# Mutating an antibody Fv against a UBP-type domain

The target is a UBP-type domain-containing protein from the Terrabacteria group: MSCGHLTEAGTAEPGTTDECPDCVAIGNTDWVHLRSCLTCGHVGCCDSSPYRHASVHFEQTGHPVMRSIQPGESWRWCYVDEEIG

The starting antibody Fv is: VH: QVHLVQSGSELKKPGASVKVSCKASGYLYKYNEIKWVRQAPGQGLEWMGWIHRASGIPAYAQGFTGRFVFSLDTSVDTAFLEISSLKTEDTGIYYCATDSDLDPYRDVPDPYMLDVWGRGTLVTVSS VL: QSVLTQPPSASGTPGQSVNISCSGSSSKPRVFRGYWYQQLPGTAPKLLIYRSKKRSSGVPDRFSGSKSDTSASLAISGLRSEDEADYYCATAYYLTLEVLFGGGTKLTVL

Computed backbone of the complex, before any changes:
Amino acid sequence: MSCGHLTEAGTAEPGTTDECPDCVAIGNTDWVHLRSCLTCGHVGCCDSSPYRHASVHFEQTGHPVMRSIQPGESWRWCYVDEEIG
Amino acid sequence: QVHLVQSGSELKKPGASVKVSCKASGYLYKYNEIKWVRQAPGQGLEWMGWIHRASGIPAYAQGFTGRFVFSLDTSVDTAFLEISSLKTEDTGIYYCATDSDLDPYRDVPDPYMLDVWGRGTLVTVSS
Amino acid sequence: QSVLTQPPSASGTPGQSVNISCSGSSSKPRVFRGYWYQQLPGTAPKLLIYRSKKRSSGVPDRFSGSKSDTSASLAISGLRSEDEADYYCATAYYLTLEVLFGGGTKLTVL
Repeated sequence: MSCGHLTEAGTAEPGTTDECPDCVAIGNTDWVHLRSCLTCGHVGCCDSSPYRHASVHFEQTGHPVMRSIQPGESWRWCYVDEEIG
Repeated sequence: QVHLVQSGSELKKPGASVKVSCKASGYLYKYNEIKWVRQAPGQGLEWMGWIHRASGIPAYAQGFTGRFVFSLDTSVDTAFLEISSLKTEDTGIYYCATDSDLDPYRDVPDPYMLDVWGRGTLVTVSS
Repeated sequence: QSVLTQPPSASGTPGQSVNISCSGSSSKPRVFRGYWYQQLPGTAPKLLIYRSKKRSSGVPDRFSGSKSDTSASLAISGLRSEDEADYYCATAYYLTLEVLFGGGTKLTVL
């Protein structure tokens, strides 16, 4: 029932709140929403975005939990167990 | 509800071009992608790639980076697949598909869940 | 080489259960994201399972999915003649923005 990754999730602060740095680095501004990695504070674009940099970050690092940094949102996502918490 | 309405079957000769349309009707979240899947006769499903509707940015699977072009006409909510220099091995059914995940409790989209499919467009390439 | 391997066929009798396996390479990705599609003869595929074990809307609970790190399984209990179809597993890779389909399993209900 409960996901251990969500229970043990870190509290790293997002590096930014205004942009997807990985998109900016390739000259793209078409992200939709932003997510923050709770392990290291990496900020990436969501899966509704063309490049999905937050999920790419999980694929590359294994850091299991991200949170939304959209105003008014407080939910988190565990990539390993595919659960919202 | 979302429906994807595809254009009718095509009979072509090798070397010709074909353009298959996929019109979305009903409410579709503007950031969804239109995905393209091929199925050769008697064969399995083959991923071709997608086009991101809001940005127009396509992504092509390996093997589909040459003669295959995805495009959009957002004024009529229609995606297109164009295949140039047709070969007999291009014969098959071409499906468009999308995720219809518009549930307001859906905070994490899953763009790889293809729960809406067109009926497919049969393209036959023979001499 | 990323390949999803499914048995080419499976069979069962009405009322029984069947499992269809789907296994990938052990190399990557780190977490298997599983999807299952049913294709009735002459029709477009229909999504059954996404996120490895969640049923799509309208799919009866006799269809269930499970996963491990590199594999997925579709279980069908209470087999019915209408379940006779081709079944495809799929997975996704974020870095390459690709979906990979398995080769398909033809299910026969005897």

HC and LC mark heavy- and light-chain residues, numbered sequentially along each chain, and residues without a prefix belong to the target. All structures and outcomes here are computed, and none has been checked in the lab.

The site spans loops, a helix and strands. In the starting model, HC CDR-H2 lies against the loop residues D30, S48, P50 and Y51, while HC E33 and HC Y112 engage R52. The light chain covers the helix around F58 and E59 and reaches the strand residues W77 and E82.

1. LC L95->H, in CDR-L3, reduces predicted binding. The leucine hydrogen-bonds to E59 through its backbone, and histidine keeps that bond while adding another to the same glutamate. The contacts do not explain the loss, but they show that an extra hydrogen bond need not make a better design.

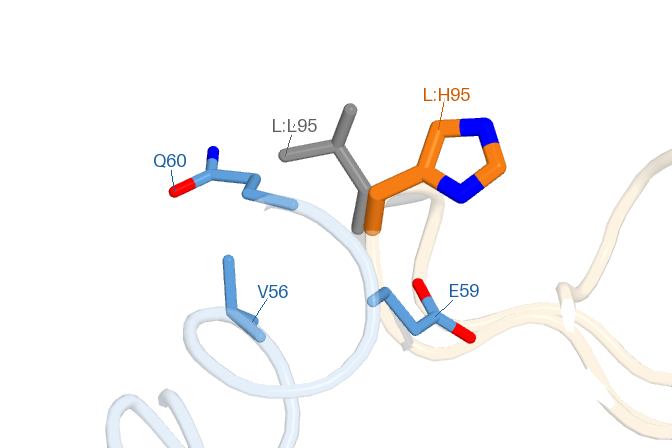
LC L95->H beside target V56, E59 and Q60, with the old side chain in gray, the new one in orange and target residues in blue. In every panel, a dashed line is a polar contact in that particular model; a bond that most other predictions lack is treated as absent in the text.

2. HC S55->N / HC Y112->W gives a much poorer predicted binder. Originally the CDR-H2 serine rests against D30 and the CDR-H3 tyrosine hydrogen-bonds to R52. The variant cannot be placed reliably on the target, so its contacts are unknown. Both side chains grow and tryptophan lacks the tyrosine hydroxyl, but either mutation could be responsible.

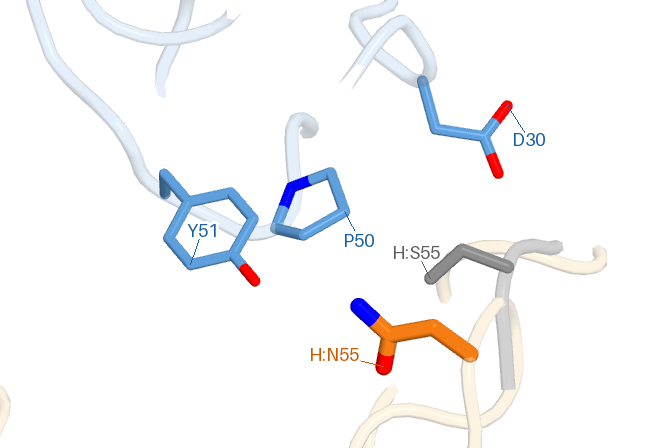
HC S55->N with target D30, P50 and Y51.

3. With HC H52->V, in CDR-H2, predicted binding is reduced. Histidine lies against P50 and hydrogen-bonds to the backbone of S48, whereas valine keeps only the P50 contact. Nearby, HC S55 and HC I57 both lose D30, and new light-chain contacts do not compensate. The histidine's bond probably helps seat this whole loop.

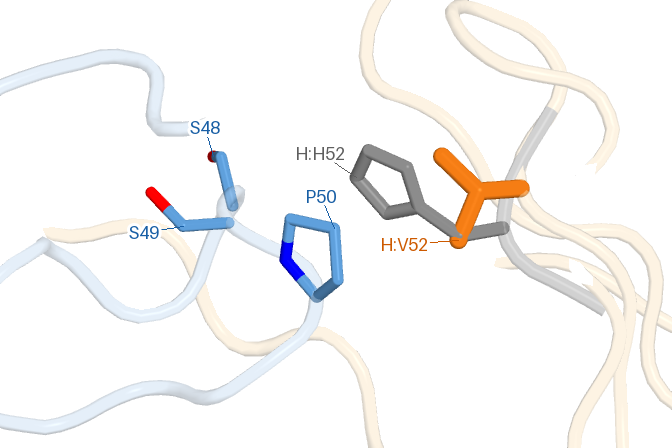
HC H52->V near target S48, S49 and P50.

4. HC H52->I / LC L95->V reduces predicted binding sharply. Isoleucine cannot bond to S48 and only grazes P50, the antibody shifts, and CDR-H2 again loses D30. The LC valine keeps its backbone bond to E59 and also leans against that residue. The damage resembles variant 3, although the two mutations cannot be separated here.

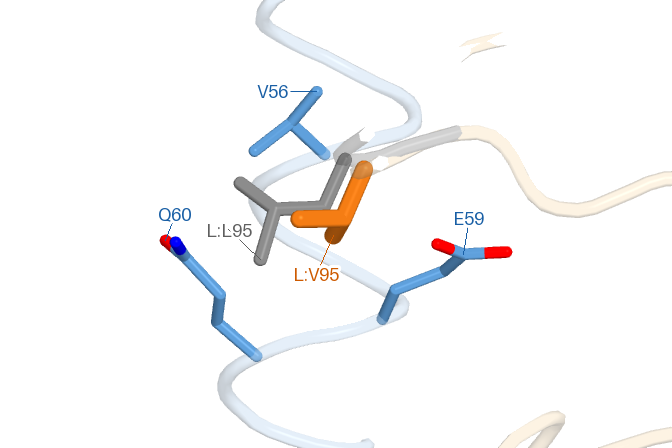
LC L95->V with target V56, E59 and Q60.

5. LC Y94->D, in CDR-L3, leaves predicted binding about unchanged. Tyrosine covers S55 and V56 and bonds to E59 through its backbone. Aspartate keeps only S55 and puts a negative charge near E59. Meanwhile LC R30 gains contact with F58, and the salt bridge to E82 passes from LC R33 to LC R51. These adjustments may offset the repulsion. The starting Fv remains the best design so far.

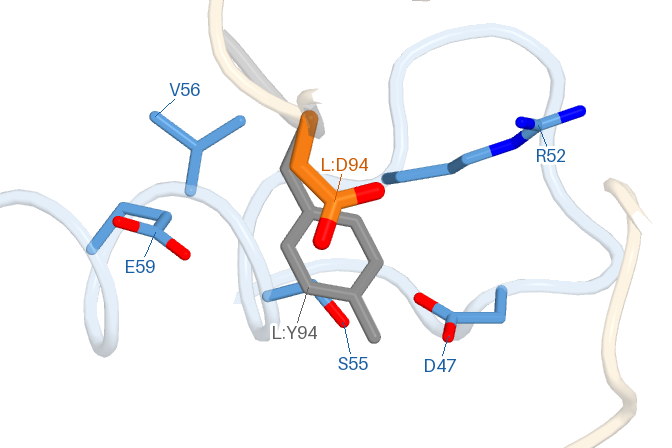
LC Y94->D among target D47, R52, S55, V56 and E59.

6. LC Y94->L improves predicted binding. Leucine gives up the tyrosine's contacts with S55 and V56 and settles against F58 and E59. LC R30 also gains F58 and a backbone hydrogen bond to E59, while LC L95 trades its own bond to E59 for packing. A compact nonpolar side chain plausibly fits the F58 ring and the carbon stem of E59 better than tyrosine or aspartate. This becomes the best design so far.

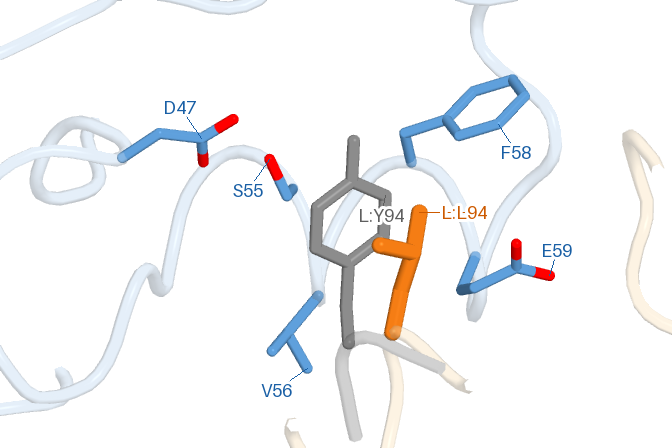
LC Y94->L among target D47, S55, V56, F58 and E59.

7. HC S55->A / HC R106->P makes a better predicted binder. Alanine touches D30 just as serine does. In CDR-H3, the arginine has no lasting target contact and the proline merely brushes S48. Proline may stiffen the loop, but the contacts offer little explanation and neither mutation is tested alone. Both are carried forward with LC Y94->L.

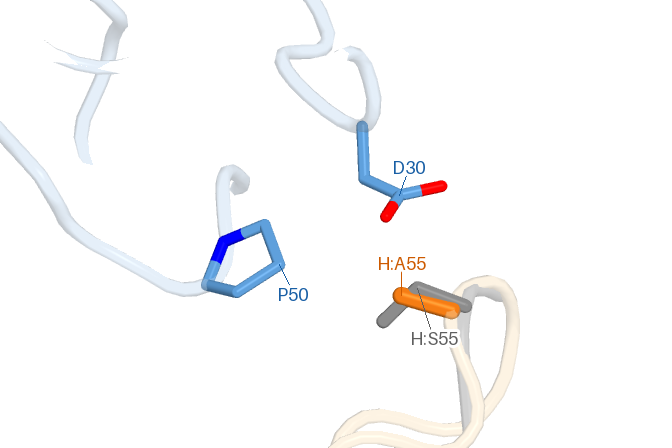
HC S55->A next to target D30 and P50.

8. Predicted binding is reduced by HC D99->S, at the base of CDR-H3. Neither side chain has steady contact with the target, yet farther along the loop HC Y105 loses I84 and HC D107 loses its hydrogen bond and packing with target H33. The aspartate may support the loop's shape from behind the interface.

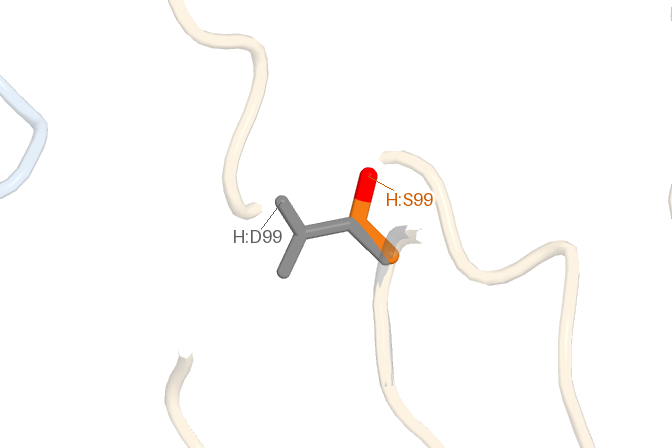
HC D99->S, with no target residue close enough to be drawn.

9. LC L97->R, in CDR-L3, makes little difference to predicted binding. Arginine's long stem lies against Y51 and R52 as leucine does, and the residue adds a hydrogen bond to the P50 backbone. Heavy-chain contacts with D30, I84 and target H33 are lost, perhaps cancelling that gain. Leucine stays.

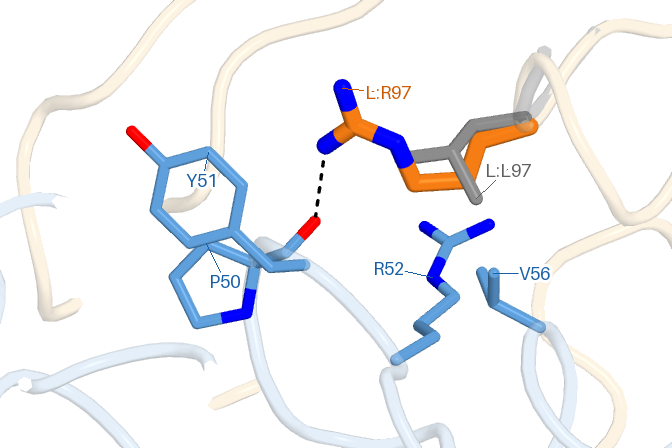
LC L97->R beside target P50, Y51, R52 and V56.

10. After HC A54->G, in CDR-H2, predicted binding is essentially unchanged. Neither residue engages the target consistently, so the missing methyl group has no direct contact to lose. HC D107 lets go of target H33 and R35, which suggests those contacts are not decisive. Alanine is kept.

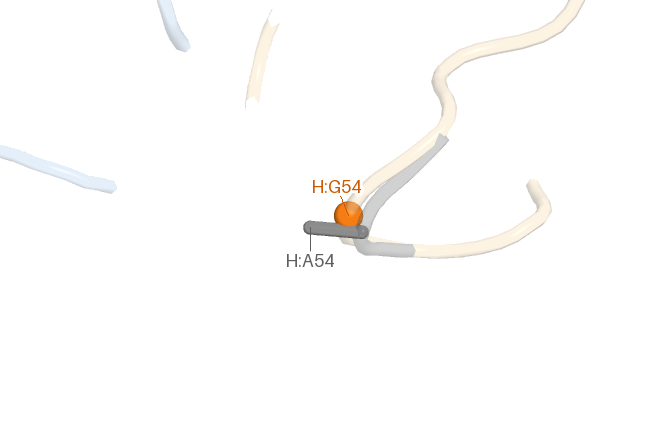
HC A54->G, with no target residue near enough to show.

11. HC Y105->R / LC R51->K yields a poorer predicted binder. The CDR-H3 tyrosine rests on I84, but its replacement only skims W75. In CDR-L2, arginine lies against W77 and forms a salt bridge with E82, while lysine hardly reaches either. Lysine preserves the charge but lacks the flat guanidinium group that suits a tryptophan ring. Either mutation could account for the decline.

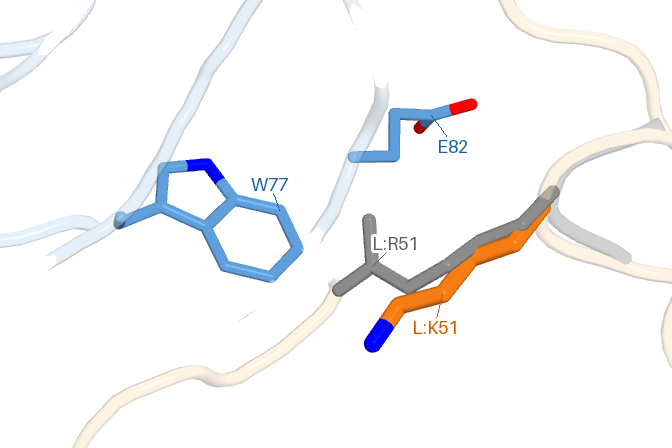
LC R51->K near target W77 and E82.

12. HC Y112->F greatly reduces predicted binding. Tyrosine both hydrogen-bonds to R52 and lies against it, whereas phenylalanine makes only faint contact. Other CDR-H3 contacts, with I84, R35 and target H33, fall away too. Since only a hydroxyl is removed, its bond to R52 looks like a key anchor, which would also fit the result with tryptophan in variant 2.

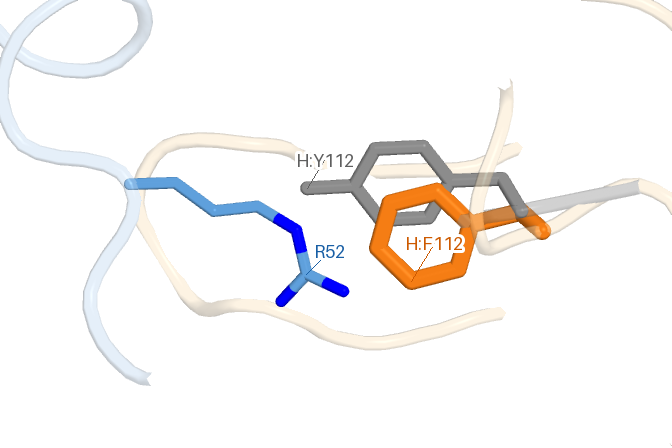
HC Y112->F beside target R52.

13. LC L95->A lowers predicted binding. In the best design so far, leucine spans E59 and Q60, but alanine reaches only E59, and several heavy-chain contacts are lost as well. Taken with the histidine and valine variants, this suggests that leucine's length and nonpolar shape suit this part of the helix.

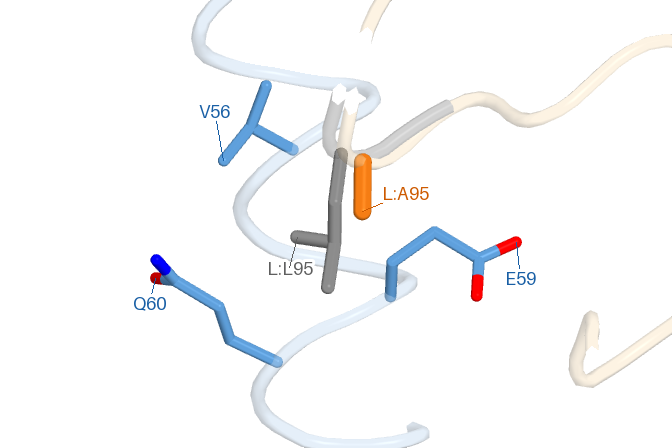
LC L95->A with target V56, E59 and Q60.

14. With LC Y93->D, in CDR-L3, predicted binding is improved. Neither residue holds a steady target contact, and the only change noted is that LC R33 loses a hydrogen bond to the Y79 backbone. The contacts do not account for the gain, though an indirect effect on the light-chain loops is possible. The aspartate joins the best design so far.

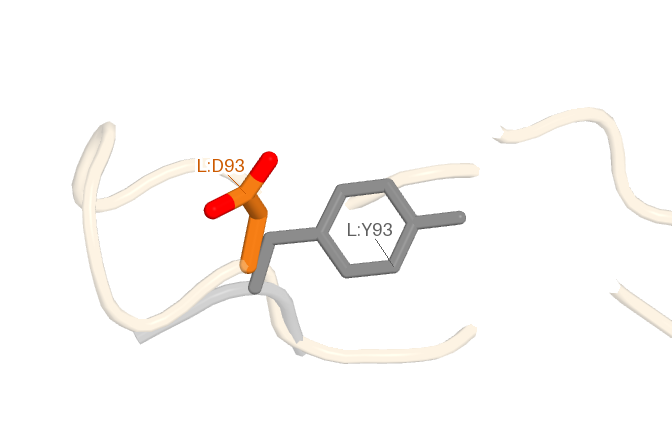
LC Y93->D, with no target residue within drawing range.

15. LC R33->H, in CDR-L1, leaves predicted binding much the same. Arginine forms a salt bridge with E82, which the shorter, mostly neutral histidine scarcely touches. HC Y105 and HC P106 gain contact with W75, and HC P106 also meets I84, possibly making up the difference. The bridge appears dispensable, but arginine stays.

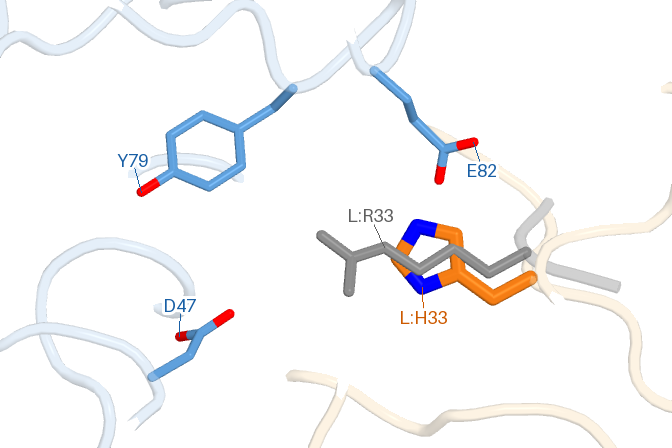
LC R33->H near target D47, Y79 and E82.

16. HC Y31->R / LC V31->L is a poorer predicted binder. In CDR-H1, arginine keeps the tyrosine's contact with V32 and adds S48. In CDR-L1, leucine keeps F58 but exchanges the nonpolar V80 for the charged E82. That looks like a worse match for a hydrophobic side chain, although the arginine could also be the cause.

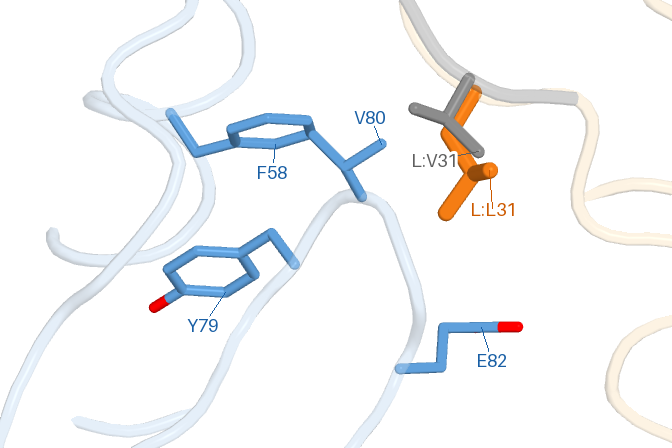
LC V31->L among target F58, Y79, V80 and E82.

The best design overall is variant 14, which carries HC S55->A / HC R106->P / LC Y93->D / LC Y94->L. It is a far better predicted binder than the starting Fv, and its interface is modelled with confidence.

Its sequence is: VH: QVHLVQSGSELKKPGASVKVSCKASGYLYKYNEIKWVRQAPGQGLEWMGWIHRAAGIPAYAQGFTGRFVFSLDTSVDTAFLEISSLKTEDTGIYYCATDSDLDPYPDVPDPYMLDVWGRGTLVTVSS VL: QSVLTQPPSASGTPGQSVNISCSGSSSKPRVFRGYWYQQLPGTAPKLLIYRSKKRSSGVPDRFSGSKSDTSASLAISGLRSEDEADYYCATADLLTLEVLFGGGTKLTVL

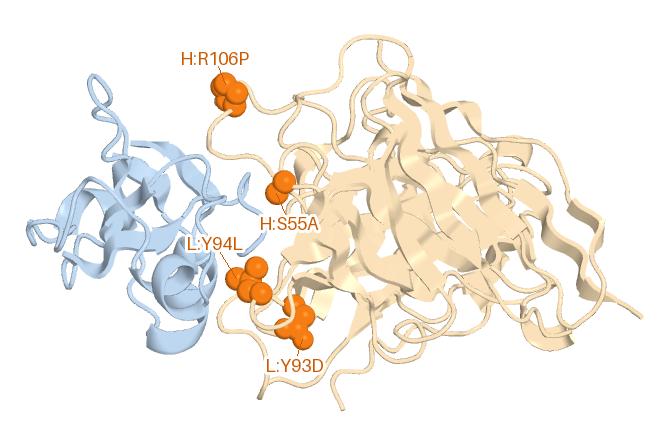
The final complex, with the target in pale blue, the antibody in pale orange and the side chains that differ from the start as orange spheres.

On the target's loops, the predictions favor precise polar anchors: HC Y112 bonding to R52, and HC H52 bonding to the S48 backbone beside P50. HC E33 also pairs with R52, though it is never varied. A small residue at HC 55 sits against D30, and either leucine or arginine at LC 97 can cover Y51 and R52.

Along the helix, the predictions favor nonpolar packing, with leucines at LC 94 and LC 95 against F58 and E59, and LC V31 between F58 and V80. LC R30 adds hydrogen bonds there, and LC R51 lies against W77 and E82. The support for LC V31 and LC R51 comes only from paired mutations. Away from direct contact, aspartate is preferred at HC 99 and LC 93.

The changes to avoid are removing the HC Y112 hydroxyl, putting an aliphatic residue at HC 52, and shrinking LC L95 or swapping it for histidine. An added hydrogen bond is no guarantee of better predicted binding, even on this polar surface.